# Antibody Fv swaps against an acyl carrier protein

The target is acyl carrier protein from Pelodictyon phaeoclathratiforme.

Target sequence: MTAAEIKDKVYDIIVSKMGVNRDQIKMESKFSDDLGADSLDTVELIMELESEFGVQIPDEDAEKIGTVQQAIDYIVNKK

Starting heavy and light chains, each numbered sequentially: VH: EVTLKESGPALVKPTQTLTLTCTFSGFSLDSFRFGAGWIRQPPGKALEWLANIAHRDEKRYNPSLKNRLTISKDTSKNQVVLTMTNMDPVDTATYYCARAIGSRFDVWGQGTMVTVSS VL: DIQMTQSPSSLSASVGDRVTITCLASEDIYKRLAWYQQKPGKAPKLLIYAADTLESGVPSRFSGSGSGTDYTLTISSLQPEDFATYYCQQAYRDTFTFGGGTKVEIK

Folding the sequences together gives this model.
């Protein structure tokens, strides 16, 4: 799976889980500050990333994922 | 094994404050993934969500009851506490605590019946 | 606040029947919907989460579907042990809201 394919799927997850329009999403977007995510939204995002990409994200890593770019980079580096 | 158990008074008089304690084991509320919630069910009626607490002490309350509810946790004792003020006979219900994982309650306590009467 | 309308409020069915229960949300909840089974005198038990994901240990005759505002729980072949009340629950954003429940009676 290419980085571009990973990016596309991550954007789909963000749209689905956070109720934002796809055109609101930028690589530098912060989930809480820019996309309005609360802690429930963040937990749902992390769990959906795990399910979609077949990875496990430990709590300490999940706490470091605060931007769209960071989410994509984490999946790319685990694949 | 994940367990939760509710404790508190079985009988409360109108206007008094109810305090319920949920004692749990098998998970940590310091974990990013887990929270705890309180849900009640009047006899023969539907489930009604009351409150949740998550890591970093993030709290959520049923908007119709928020002025009467306080949720807190003591992670050193593996406890979550719900306080509900100004009890009324309509608050007679079984009160459950449950583990929250994301948007769902995956493990529930057995519930405790609280009757509000003179 | 997001309102959940669950229907029917009760139904009677025979062993082996296909049973369908619906929940309608007042706005898009993006599949943040769970289904619970509650037997008399017992705590609720999680069946399905994320609208269509079966909880571990739950029989495969239970399934969930839907998106947007419309969600469905299906029991493909009703068994005697499925006598219970079923609740949907949304958790989109700040609140958790349960539906009014559906009592399933087995003849």

Nothing here comes from an experiment: structures and outcomes alike are model predictions.

## Trial 1: heavy G102A, light A91K

Heavy G102A with light A91K ranks better than the start and becomes the template, the design that later swaps build on. Light A91 only grazes target L40, whereas lysine forms salt bridges with target D38 and D41. In CDR-H3, the added methyl of heavy A102 rests against target E44. Charge pairing and closer packing could both contribute.

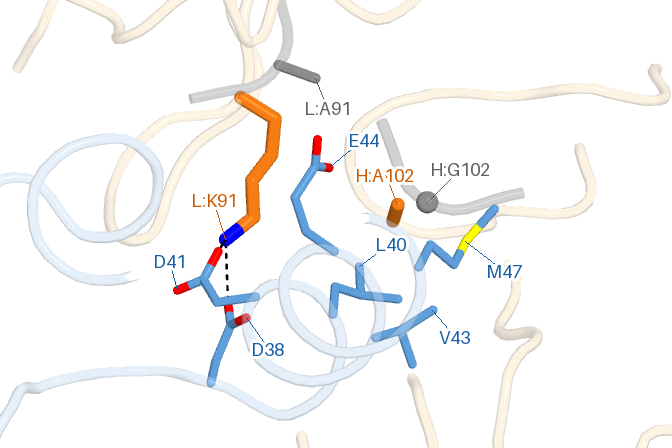
Heavy G102A and light A91K near target D38, D41 and E44, with old side chains gray, new ones orange and target residues blue. In every panel, a dashed line is a polar contact in that particular model; some don't hold up in repeat predictions, and the text doesn't count them.

## Trial 2: heavy D30S/H55W/A102G

Heavy D30S/H55W/A102G is computed to be unfavorable and is dropped. Heavy H55 hydrogen-bonds to target E63, while tryptophan only packs there. Glycine at heavy 102 gives up the packing against target E44, and heavy 30 makes no lasting contact either way. The lost bond or the lost methyl may be responsible.

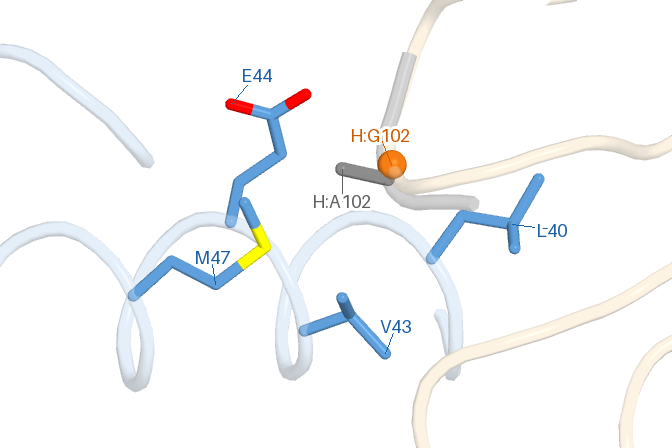
Heavy A102G beside target L40, V43 and E44.

## Trial 3: light Y92W

Light Y92W alone ranks better and joins the template. The tyrosine hydrogen-bonds to the target M18 backbone and touches G19; tryptophan instead lies against target K17 and M18. Next door, light R93 gains hydrogen bonds to the backbone of target L35 and G36. The broader ring and these new bonds apparently outweigh the losses, which include light R32's salt bridge to target D41.

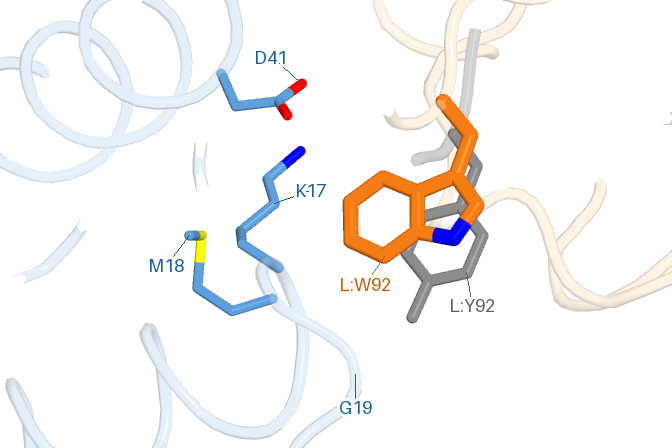
Light Y92W among target K17, M18, G19 and D41.

## Trial 4: heavy I101L, light K91A/W92Y

Combining heavy I101L with light K91A/W92Y ranks worse, so the template stands. The light reversions remove the salt bridges to target D38 and D41 and the packing against target K17, M18 and L40. Heavy 101 meets target M47 with either side chain, making the reversions the likelier cause.

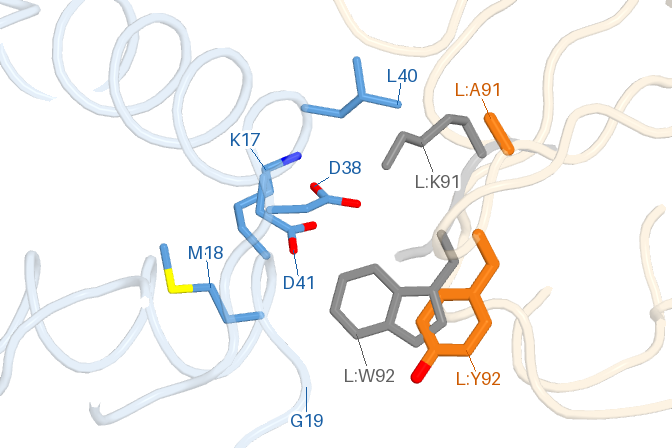
Light K91A/W92Y with target K17, M18, D38 and D41.

## Trial 5: heavy R33Q/A54S

Heavy R33Q/A54S is computed to be strongly unfavorable and is discarded. In the template, heavy R33 forms salt bridges with target E50 and D59 and hydrogen-bonds to the I57 backbone, while heavy A54 touches target L40. The variant cannot be placed reliably, so its contacts are unknown. Removing a positive charge from an acidic patch plausibly hurts, as may putting a hydroxyl beside leucine.

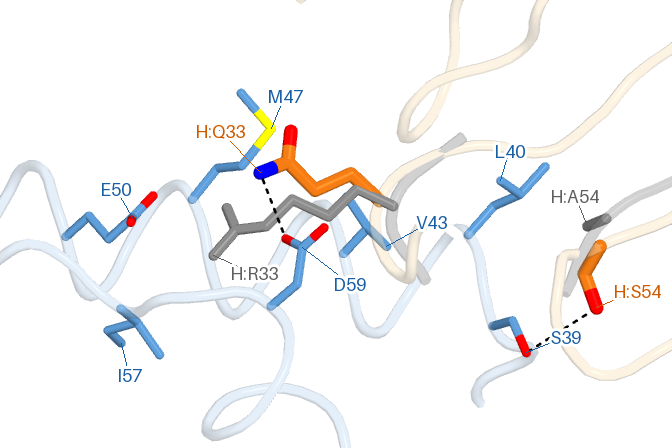
Heavy R33Q/A54S with target L40, E50, I57 and D59.

## Trial 6: heavy A102G, light R32K/W92Y

With heavy A102G and light R32K/W92Y, the design ranks worse and is set aside. Light 32 exchanges a hydrogen bond to the target K17 backbone for salt bridges to target D41 and E44. Meanwhile, light 92 lets go of target K17 and M18, and heavy 102 loosens against target E44. The new charge pairs seem insufficient compensation.

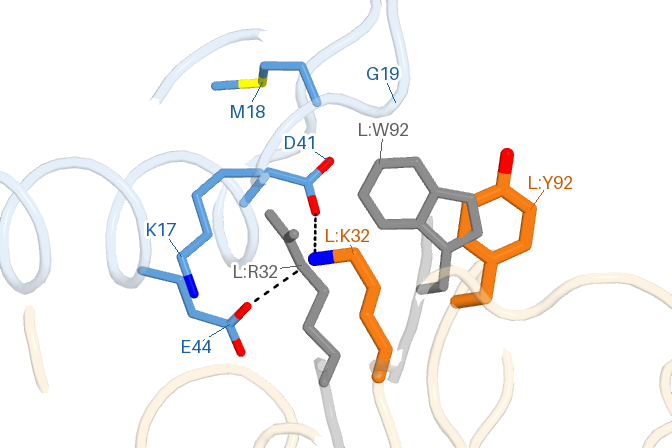
Light R32K/W92Y near target K17, M18, D41 and E44.

## Trial 7: heavy H55F, light T53N/D94S

Heavy H55F plus light T53N/D94S is computed to be favorable, and all three swaps enter the template. Light D94 sits close to target D38, so neutral serine probably relieves repulsion. Heavy F55 keeps histidine's packing against target E63 without its hydrogen bond. Light 53 has no stable target contact before or after. No swap can be credited individually.

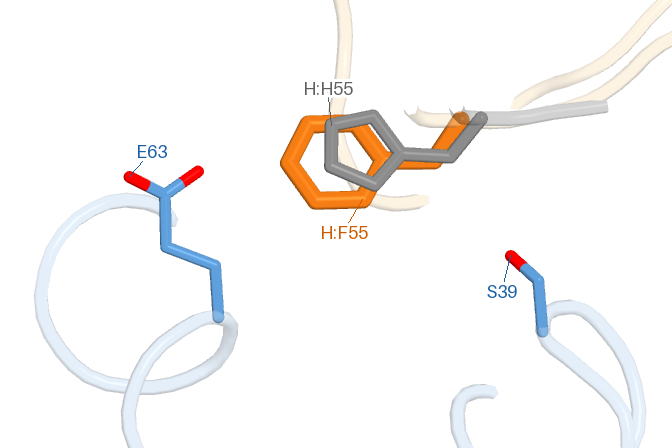
Heavy H55F with target S39 and E63.

## Trial 8: heavy F55R/E58L, light R93G

Heavy F55R/E58L with light R93G ranks far worse, leaving the template unchanged. Heavy R55 gains a salt bridge to target E63, and heavy L58 removes a negative charge near target D38. However, hydrogen bonds to the target backbone disappear, from heavy 58 to S39 and from light 93 to L35 and G36. These may matter more than the improved charge matching.

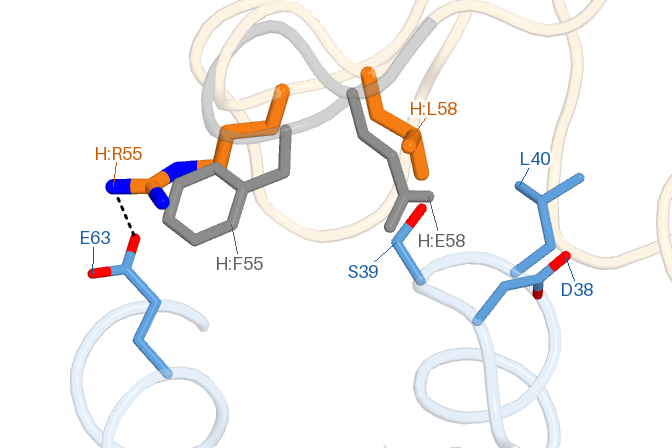
Heavy F55R/E58L near target D38, S39 and E63.

## Trial 9: heavy E58L/S103I, light Y30Q

Together, heavy E58L/S103I and light Y30Q are computed to be very unfavorable and are not kept. Heavy 58 loses its bond to the target S39 backbone, and heavy 103 loses both its side-chain and backbone hydrogen bonding to target E44. Light Y30 lies against target K17 and G19, a region glutamine only skims. Any of these losses could contribute.

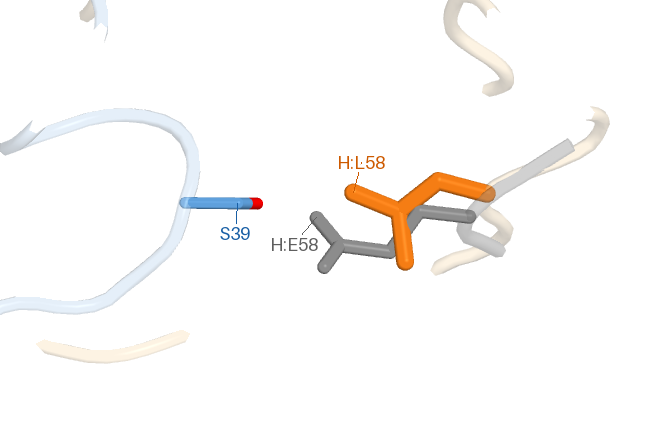
Heavy E58L beside target S39, with the old binder superimposed on the new pose.

## Trial 10: heavy F32R/A102M, light Y30S

The variant carrying heavy F32R/A102M and light Y30S ranks much worse and is dropped. In the template, heavy F32 nestles against target V43, D59, A62 and E63, heavy A102 against target V43 and E44, and light Y30 against target K17 and G19. No dependable pose emerges for the variant, so lost aromatic packing and crowding by methionine remain conjectures.

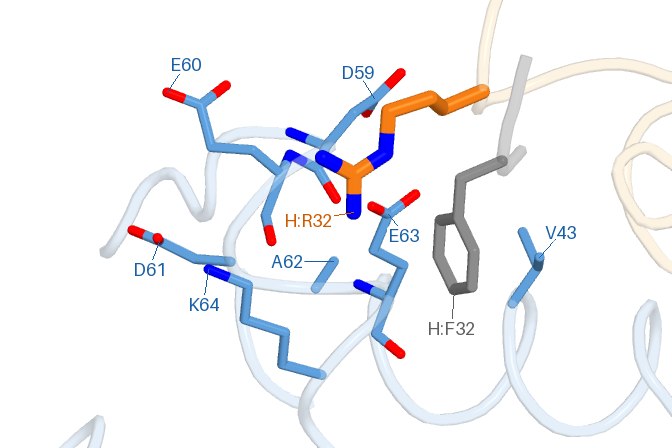
Heavy F32R near target V43, D59, A62 and E63, with the variant superimposed on the template's pose.

## Trial 11: heavy S103Y

On its own, heavy S103Y is computed to be unfavorable, so serine stays. Tyrosine replaces the hydrogen bonds to target E44 with packing, and heavy R60 loses its salt bridge to target D38. Tyrosine also carries a hydroxyl, but probably holds it too far out to reproduce serine's geometry.

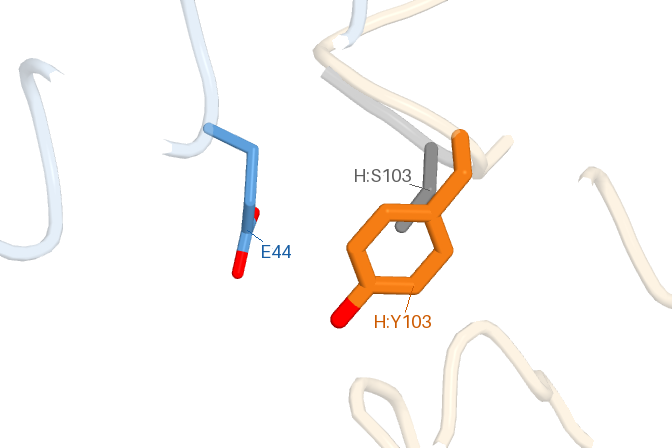
Heavy S103Y next to target E44.

## Trial 12: heavy F55G/E58L/A102G

Heavy F55G/E58L/A102G ranks far worse, and the template holds. The glycines give up packing, heavy 55 against target E63 and heavy 102 against target V43 and E44. Heavy L58 still touches target D38 and S39, but its side chain cannot hydrogen-bond. A new salt bridge from heavy R56 to target E63 does not appear to offset these losses.

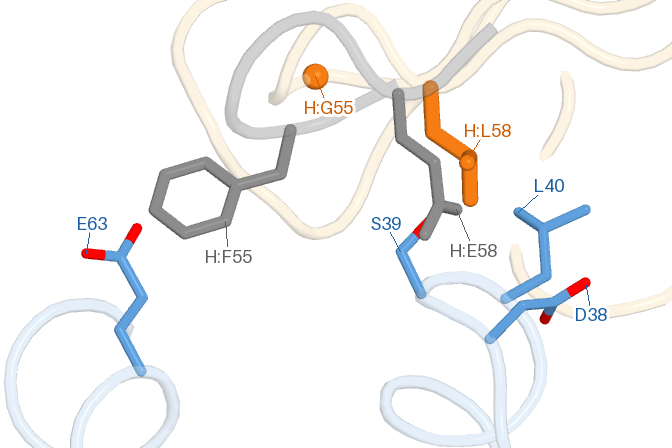
Heavy F55G/E58L with target D38, S39 and E63.

## Trial 13: heavy F32N/A102W, light R93G

Heavy F32N/A102W with light R93G is computed to be highly unfavorable and is discarded. Heavy N32 keeps only a glancing contact with target D59, and light 93 loses its bonds to the target backbone. Heavy W102 reaches target E44 and M47, but the pose shifts and heavy R33 loses its bonds to target E50 and I57. Tryptophan's bulk may displace a binder already loosened by the other swaps.

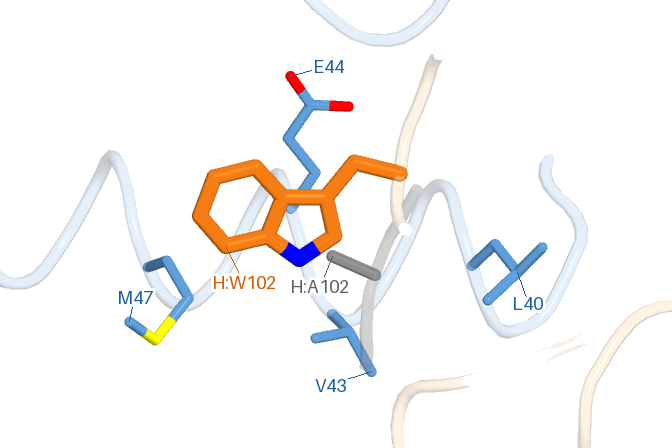
Heavy A102W among target L40, V43, E44 and M47.

## Trial 14: heavy I101Y, light W92I/S94L

Adding heavy I101Y and light W92I/S94L gives a design that ranks worse and is not retained. Heavy Y101 keeps target M47 and adds V43. Light W92, which now rests on target M18 and D41, gives way to an isoleucine that scarcely reaches the target. Light 94 stays peripheral. Losing the tryptophan is a plausible cause, consistent with trial 3.

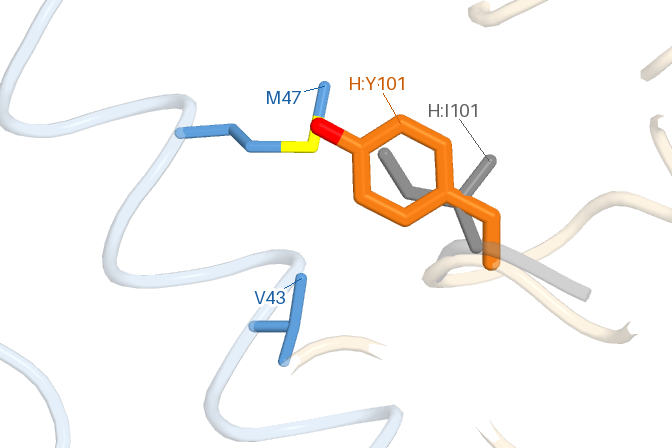
Heavy I101Y beside target V43 and M47.

## Trial 15: heavy F32Y/E58T/S103D

Heavy F32Y/E58T/S103D ranks far worse and is dropped. Heavy Y32 retains phenylalanine's partners, and heavy T58 hydrogen-bonds to target S39. Heavy D103, however, loses the bonds to target E44 and brings a negative charge toward that acid, making it the leading suspect. Light K91 also loses its salt bridge to target D38.

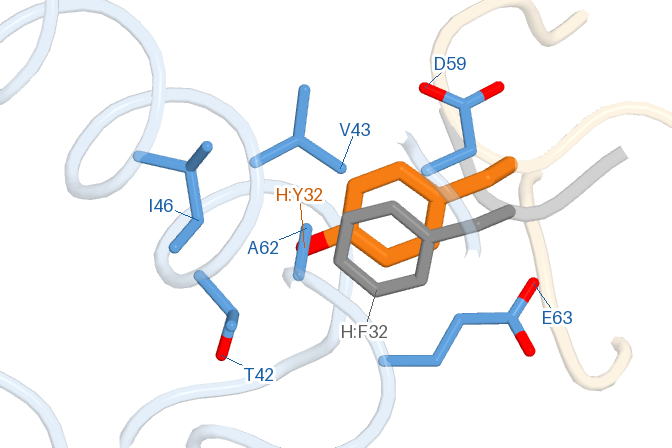
Heavy F32Y with target V43, D59, A62 and E63.

## Final design

The best design is the template from trial 7, carrying heavy H55F/G102A and light T53N/A91K/Y92W/D94S. It ranks far better than the start, and its interface is predicted with confidence.

Final sequences: VH: EVTLKESGPALVKPTQTLTLTCTFSGFSLDSFRFGAGWIRQPPGKALEWLANIAFRDEKRYNPSLKNRLTISKDTSKNQVVLTMTNMDPVDTATYYCARAIASRFDVWGQGTMVTVSS VL: DIQMTQSPSSLSASVGDRVTITCLASEDIYKRLAWYQQKPGKAPKLLIYAADNLESGVPSRFSGSGSGTDYTLTISSLQPEDFATYYCQQKWRSTFTFGGGTKVEIK

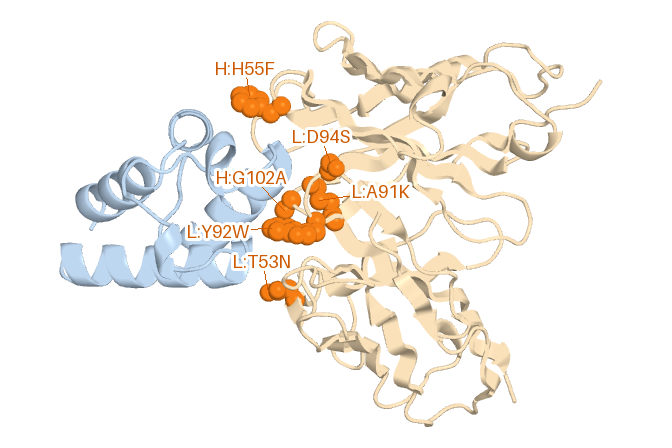
The final complex, with the target pale blue, the binder pale orange and side chains that differ from the start as orange spheres.

## What this target wants from a binder

The predictions favor positive side chains facing the target's acids: heavy R33 at E50 and D59, light K91 at D38 and D41, and heavy R60, never varied, at D38. A neutral light 94 fits the same pattern.

They also favor aromatic packing, with heavy F32 at target V43 and A62, heavy F55 at target E63, light Y30 at target K17 and G19, and light W92 at target M18. In CDR-H3, the preferred arrangement is hydrophobic heavy I101 on target M47, compact heavy A102 on target V43 and E44, and small, polar heavy S103 bonded to target E44. Heavy E58 and light R93 supply hydrogen bonds to the target backbone.

The computed rankings argue against glycine or bulky residues at heavy 102, large or acidic residues at heavy 103, and trading backbone bonds or aromatic packing for extra salt bridges. Only light Y92W and heavy S103Y are tested alone, so the other preferences are inferred from grouped swaps and modelled contacts.